Scientist: What is that phenylalanine on the target helix facing the binder?

Colleague: It is the aromatic landmark of this site on a uracil DNA glycosylase superfamily protein from Gammaproteobacteria. All structures and binding effects here are modelled estimates, untested by experiment.

Scientist: The target sequence is: MKTLPISAAGFGDTTAGIRVYIANRPPMAEYADLVTMQPLHSGETELINRACGNGWRKVFNVYAKLLFALDTKQFAFTQHAGSWQQYRDQYLLQAGSNTALMFSMPELQPAKGAVHIIAGRTHAKALLEAGLPAQLSWLNNEFAVDKHNRLLVCPYFDYRQLNNEKLAFLARLIGALDEAQ

Our 70-residue starting minibinder is: MSKKIDKTIISLLKPLIKQIKKAKAKDAQQVTTRLKILKNFAKDSKNPKIKKLKKQAEKAYDKFVKKNLS

The predicted pose of the binder on its target:
């Protein structure tokens, strides 16, 4: 298990409103020592796909599909894109997207309002063992919620594990974080 | 729109009901939080099975609270 960076490290905006956490970065020299947030440029997701294979293509595709499943009255991520493919290629994880893909420990600051999504139960358990101060309520073996910290756990970003129905459910969980209870 | 996740809601409610019926006082936070979340997803459902499961979960929870928490 790799040592988790102390400071925020990942792709996308430093102040992203939605942050997805995965265990491993793309195995490319350009990212080996990344210790900060780095917005992607147009075409960079395709370069990662070509260099690292379909697993990464699925991560970017599922991420874009998730954002397209969000309630557009509540979230504006996709308002300028006609399709999830256009969003993936032109906006996702780029500067100004308000999205991030994180390779570091979540910084849980509820007052700042970011949504944190840990993709995969195994990664969530590893983060808890490393000291993540979360109080997860598991809905099943795949999904968990910590509403106070605006934190969710879901299956890994892979079509087999996070199919369209589960992706719609995840989108509803995200929306529910802002509901009064 | 709610039909899109009905199978998922059903798959979550059935195990929750079983969990509540076997729950002890130490499980209170977990079962309370799970029920609160799933009730929110089920509250406006027109699916008869979801309506029935929601009522069953609420009934089981009320018994749990009376037996273990009051």
């Amino acid at each position: 298990m790799k040592t988790l960076p102390i400071s925020a490290a990942g792709f996308g905006d430093t102040t992203a409103g939605i942050r997805v956490y995965i265990a491993n970065r793309p195995p490319m020299a350009e990212y080996a020592d990344l210790v900060t947030m780095q917005p992607l440029h147009s075409g960079e997701t395709e370069l990662i796909n070509r260099a690292c294979g379909n697993g990464w293509r699925k991560v970017f595709n599922v991420y874009a599909k998730l954002l397209f499943a969000l309630d557009t009255k509540q979230f504006a991520f996709t308002q300028h894109a006609g399709s999830w493919q256009q969003y993936r290629d032109q906006y996702l994880l780029q500067a100004g997207s308000n999205t991030a893909l994180m390779f570091s420990m979540p910084e849980l600051q509820p007052a700042k309002g970011a949504v944190h999504i840990i993709a995969g139960r195994t990664h969530a358990k590893a983060l808890l063992e490393a000291g993540l101060p979360a109080q997860l309520s598991w809905l099943n073996n795949e999904f968990a919620v910590d509403k106070h910290n605006r934190l969710l756990v879901c299956p890994y970003f892979d079509y087999r594990q996070l199919n369209n129905e589960k992706l719609a459910f995840l989108a509803r969980l995200i929306g529910a974080l802002d509901e009064a209870q | 729109m709610s039909k899109k996740i009905d199978k998922t809601i059903i798959s979550l409610l059935k195990p929750l009901i079983k969990q509540i019926k076997k729950a002890k006082a130490k499980d209170a936070q977990q079962v309370t939080t799970r029920l609160k979340i799933l009730k929110n997803f089920a509250k406006d459902s027109k699916n008869p099975k979801i309506k029935k499961l929601k009522k069953q979960a609420e009934k089981a929870y009320d018994k749990f609270v009376k037996k273990n928490l009051s």

Colleague: That landmark is target Phe169, which meets binder helices 1 and 2. Every residue numbered above 70 belongs to the target, and the rest to the binder. Each mutant is compared with the parent, the leading design at that point.

Scientist: Before I put K4Y+I5L+D6S on the order sheet, does it hurt binding?

Colleague: Yes, predicted binding suffers badly. In helix 1, Lys4 rests against Ala168, Ile5 against Ala168, Phe169 and Arg172, and Asp6 grazes Glu165. The mutant has no reliable placement. Leucine may fit Ile5's niche poorly, but no change is isolated.

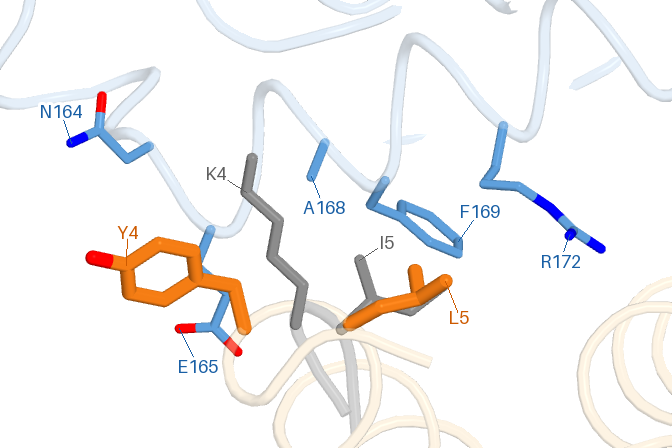
I5L and K4Y near Ala168, Phe169 and Arg172, with old side chains gray, new ones orange and target residues blue. Throughout, dashed lines are the polar contacts of just the one model drawn; the description keeps to bonds found in a majority of the models.

Scientist: Is L12F+K36R an upgrade or a downgrade?

Colleague: A predicted downgrade, with an uncertain pose. Leu12, in helix 1, nestles among Leu139, Asn140 and Phe169, where a ring might be too bulky. Lys36, in helix 2, only brushes Gln181.

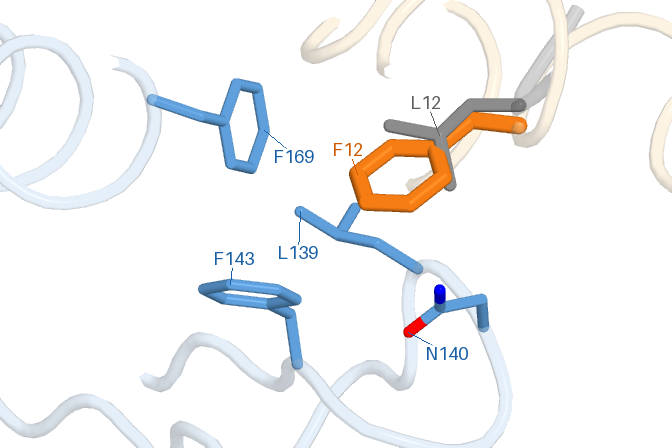
L12F beside Leu139, Asn140, Phe143 and Phe169.

Scientist: Determine whether binding rises after K4G+T33V.

Colleague: Yes, it is predicted to rise. Gly4 gives up Ala168 and just skims Glu165, while Val33 touches Ser137 more lightly than threonine does. These thinner contacts don't explain the gain. This becomes the parent.

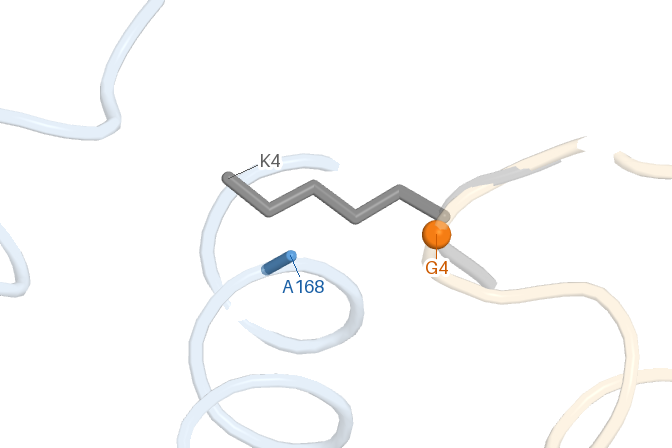
K4G next to Ala168.

Scientist: Would I5L+T8D+I37R hurt binding?

Colleague: Yes, severely, in the prediction, and no dependable pose emerges. Besides altering Ile5, it replaces Thr8, which hydrogen-bonds to Glu165, with a like-charged aspartate. It also puts a charge where Ile37 meets hydrophobic Leu139 and Val145. Either could be costly.

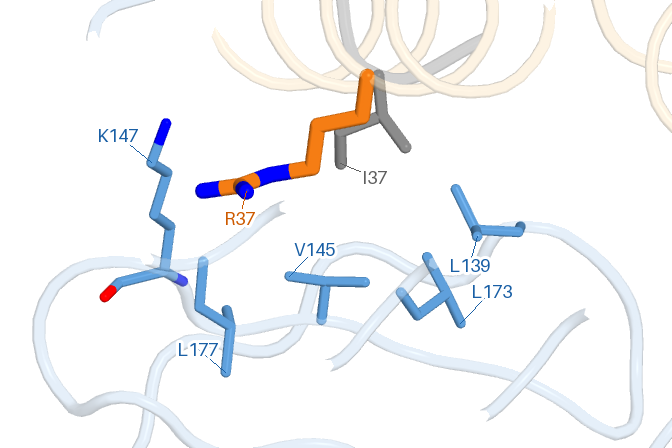
I37R overlaid on the parent's pose, near Leu139, Val145 and Leu173.

Scientist: Upgrade or downgrade for R34Q+N40W?

Colleague: A downgrade, as modelled. In helix 2, Arg34's hydrogen bond to the Leu139 backbone gives way to one from Gln34 to the Trp138 backbone. Trp40 lies against Arg172, Ala176 and Glu179, but lacks Asn40's hydrogen bond to Glu179. Which change costs more is unclear.

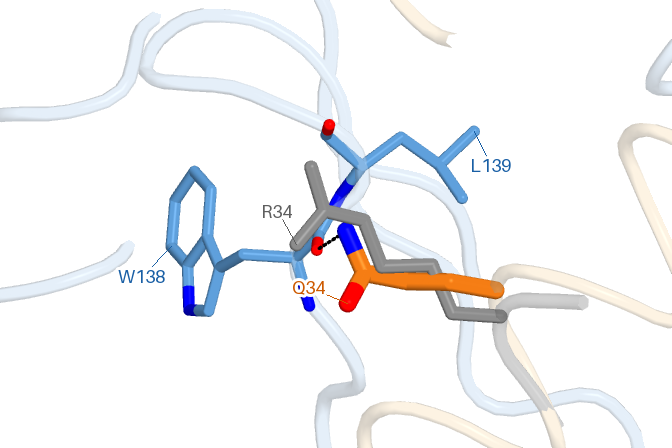
R34Q beside Trp138 and Leu139.

Scientist: Does binding rise after G4K+T8K+S70R?

Colleague: No, predicted binding falls steeply, and the pose is unresolved. Lys4 merely restores the starting residue, and Ser70 has no lasting target contact, so suspicion falls on losing Thr8. Lysine complements Glu165's charge, but probably cannot copy threonine's short-range hydrogen bonding.

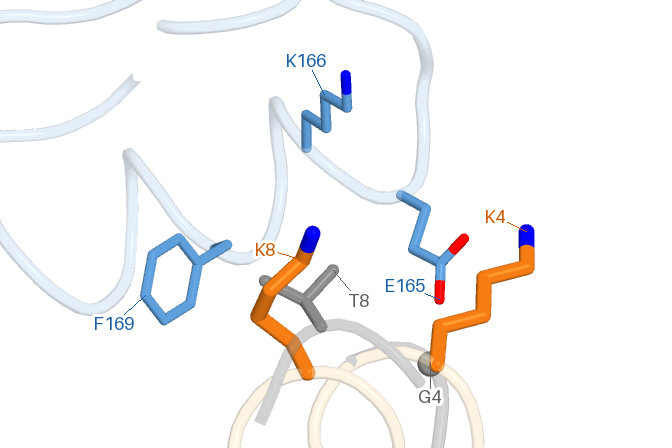
T8K and G4K near Glu165, Lys166 and Phe169.

Scientist: Before I order I5N+F41E, does it harm binding?

Colleague: Yes, the model predicts a heavy loss and cannot settle the binder. Ile5 and helix 2's Phe41 both cover Phe169, with Phe41 also reaching Arg172 and Leu173. Polar replacements plausibly leave that greasy patch poorly matched.

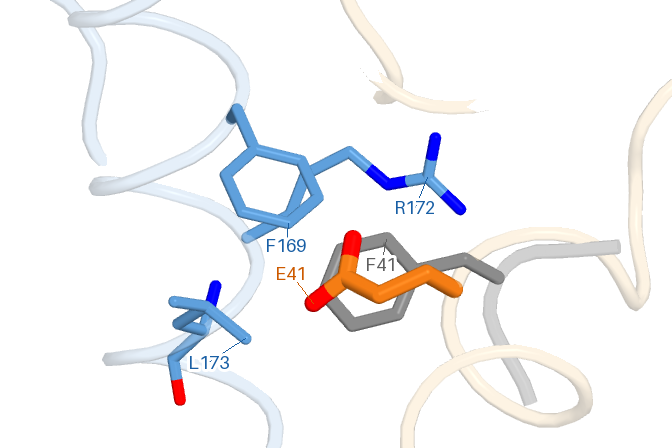
F41E facing Phe169, Arg172 and Leu173.

Scientist: Is M1I+L12Q a step up or down?

Colleague: A long step down in predicted binding, without a trustworthy pose. Met1 has no stable target contact here, so the likelier cause is glutamine's polar amide between Leu139 and Phe169.

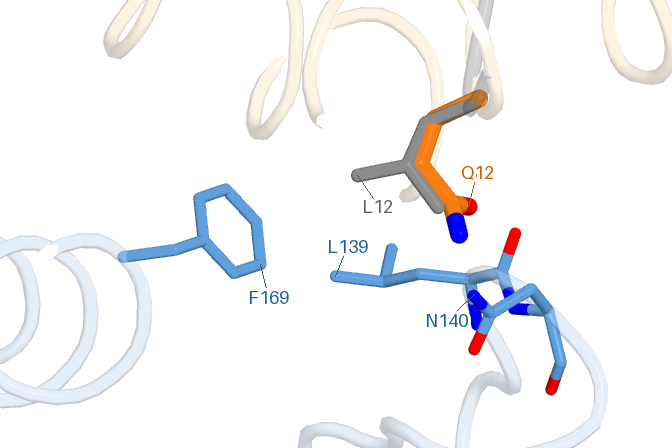
L12Q overlaid on the parent's pose, near Leu139, Asn140 and Phe169.

Scientist: Determine whether L12F+F41N raises binding.

Colleague: No, it is expected to fall sharply, and placement is again uncertain. Two of Phe169's partners change together, one growing and one turning polar. Evidently a ring at 12 does not make up for losing the one at 41.

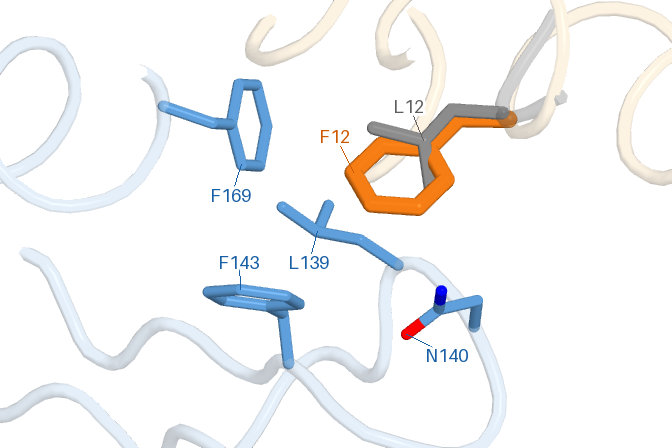
L12F near Leu139, Phe143 and Phe169.

Scientist: Does Q30D+K36Q+N40W hurt binding?

Colleague: No, it helps greatly in the prediction. Asp30 hydrogen-bonds to Ser137, where Gln30 has no steady partner, and Gln36 settles against Gln181. Trp40 spreads across Arg172, Gly175, Ala176, Glu179 and Ala180, this time keeping the Glu179 hydrogen bond. Small glycine and alanine residues presumably leave room for its broad ring. The gain comes despite lost backbone hydrogen bonds at Glu165 and Leu139, and Lys43 nearing like-charged Arg172. Since N40W also appears in a losing mutant, credit goes to the combination, our new parent.

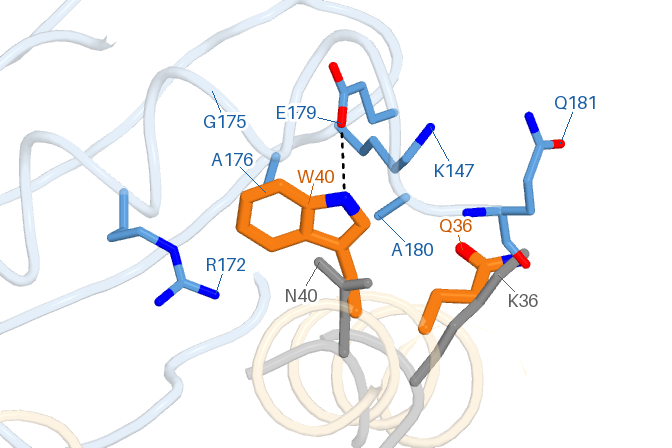
N40W and K36Q along Arg172, Gly175, Ala176, Glu179, Ala180 and Gln181.

Scientist: Is V33K+R34W an upgrade or a downgrade?

Colleague: A large predicted downgrade, with no convincing pose. Val33 and Arg34 both lie against Ser137, and Arg34 also contacts Leu139 and bonds to the Trp138 backbone. A long lysine and a rigid indole may crowd that loop.

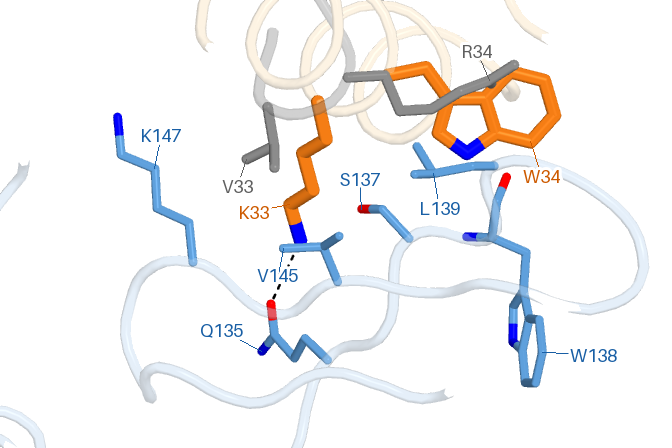
R34W and V33K by Ser137, Trp138 and Leu139.

Scientist: Does binding rise with L12R+Q29F+D30M?

Colleague: No, computed binding drops far, and the arrangement is undetermined. Arginine brings charge into Leu12's largely hydrophobic surroundings, and methionine cannot replicate Asp30's bond to Ser137. Gln29 only grazes Gln135 and Ser137, so it has less to lose.

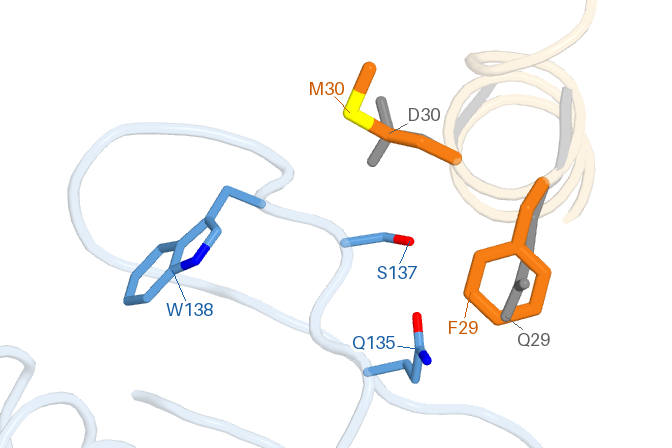
Q29F and D30M overlaid on the parent's pose, near Gln135, Ser137 and Trp138.

Scientist: Before Q36I+F41V goes on the order sheet, does it hurt?

Colleague: No, it is predicted to help. Ile36 reaches Ala180 as well as Gln181. Val41 loses Leu173 but keeps Phe169, Arg172 and the backbone hydrogen bond to Arg172, suggesting that a nonpolar side chain suffices without a ring. Thr8 regains its backbone bond to Glu165, though Trp40's bond to Glu179 goes. Both changes enter the parent.

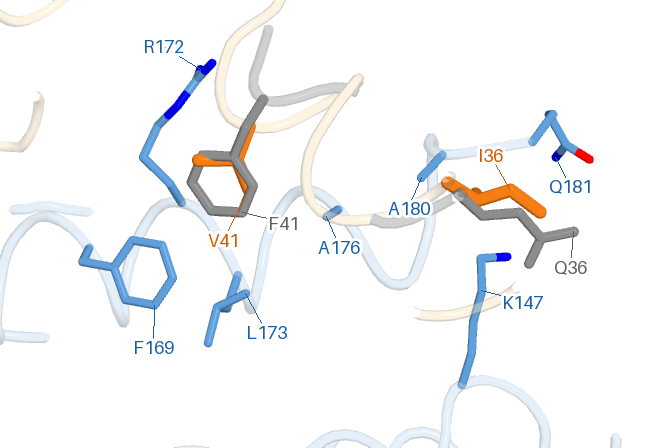
F41V and Q36I near Phe169, Arg172, Leu173, Ala180 and Gln181.

Scientist: Upgrade or downgrade for Q29E+D30S?

Colleague: Neither; a predicted sideways move. Position 29 still skims Gln135, and Ser30 loses the Ser137 hydrogen bond. New contacts, Lys7 with Glu165 and Leu38 with Phe169, may compensate. The parent stays.

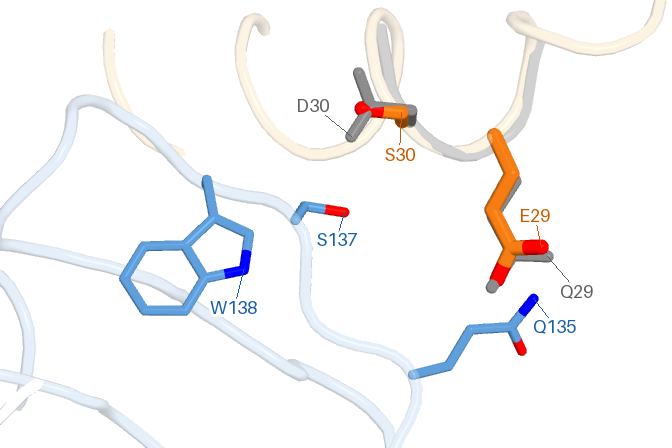
D30S and Q29E near Gln135, Ser137 and Trp138.

Scientist: Determine whether binding rises after I5A+Q29N+L38I.

Colleague: No, modelled binding falls. Ala5 retains Phe169 but no longer reaches Ala168 or Arg172, while positions 29 and 38 remain marginal. Trp40 also loses Arg172. Reduced coverage of the target helix is a plausible cause.

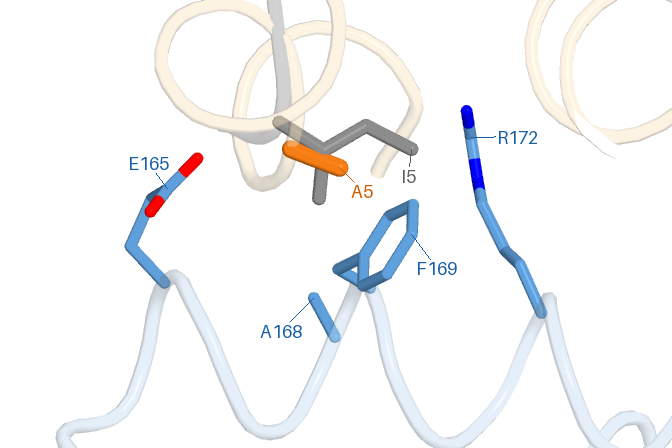
I5A facing Ala168, Phe169 and Arg172.

Scientist: Would M1F+D30P+L38F damage binding?

Colleague: Yes, predicted binding suffers greatly. Phe1 keeps Met1's contact with Arg172, and Phe38 engages Leu139 and Phe169 more than Leu38 does. But Ile36 and Trp40 both lose Ala180, and Pro30 drops the Ser137 bond. Ser30 loses that bond without a net cost, so proline's backbone strain or the added bulk may instead displace helix 2.

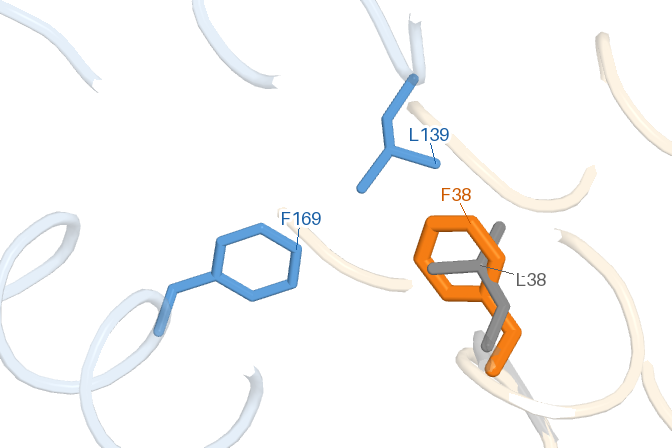
L38F against Leu139 and Phe169.

Scientist: Is L12A+R34Q+I50V+Q56E an upgrade or a downgrade?

Colleague: A predicted upgrade, and it is carried forward. Ala12 keeps only Leu139, but Ile9 now meets Phe169, Ser11 hydrogen-bonds to Asn140, and Lys7 makes a backbone bond to Glu165. Perhaps the smaller residue lets helix 1 sit closer. Gln34 preserves Arg34's contacts with Ser137 and Leu139. Positions 50 and 56, in helix 3, have no steady target contact before or after. No single change can claim the gain.

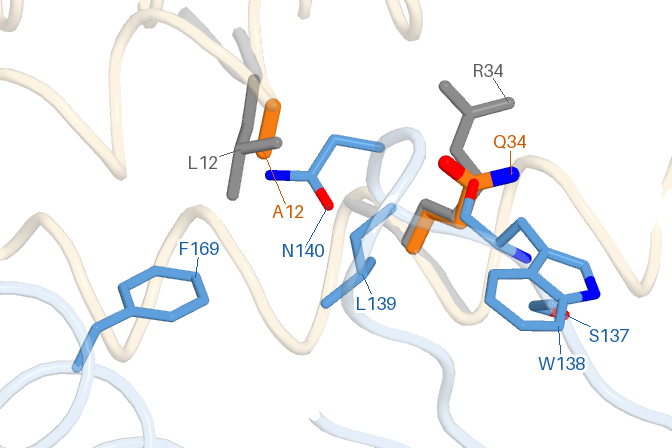
R34Q and L12A near Ser137, Leu139, Asn140 and Phe169.

Scientist: Which design comes out best overall?

Colleague: That last mutant, predicted to bind far better than the start, with a confidently modelled interface. It carries K4G+L12A+Q30D+T33V+R34Q+K36I+N40W+F41V+I50V+Q56E.

Its sequence is: MSKGIDKTIISALKPLIKQIKKAKAKDAQDVTVQLIILKWVAKDSKNPKVKKLKKEAEKAYDKFVKKNLS

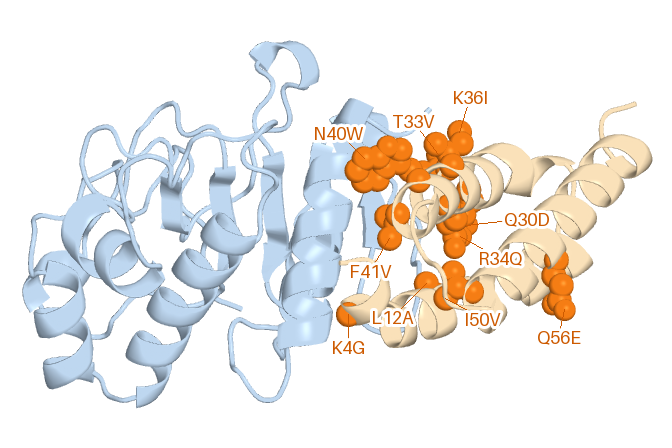
The final complex, with the target pale blue, the binder pale orange and side chains that differ from the start as orange spheres.

Scientist: So what does this target want from a binder?

Colleague: The predictions favor aliphatic side chains around target Phe169 and Leu139: binder Ile5, Ile9, Val41, Leu38 and a small Ala12, with Ile37 reaching Val145. They favor a broad Trp40 over Gly175 and Ala176, with Ile36 beside Ala180. Polar contacts border these patches: Thr8 with Glu165, Ser11 with Asn140, a salt bridge from Asp44 to Arg172, and Asp30 with Ser137, though that last bond appears replaceable.

They disfavor polar or charged residues at 5, 12, 37 and 41, either charge at 8, shrinking Ile5, extra bulk at 12, 33 and 34, and proline at 30. Every mutant combines several changes, so these preferences are inferences, and a change that loses in one combination can belong to a winner in another.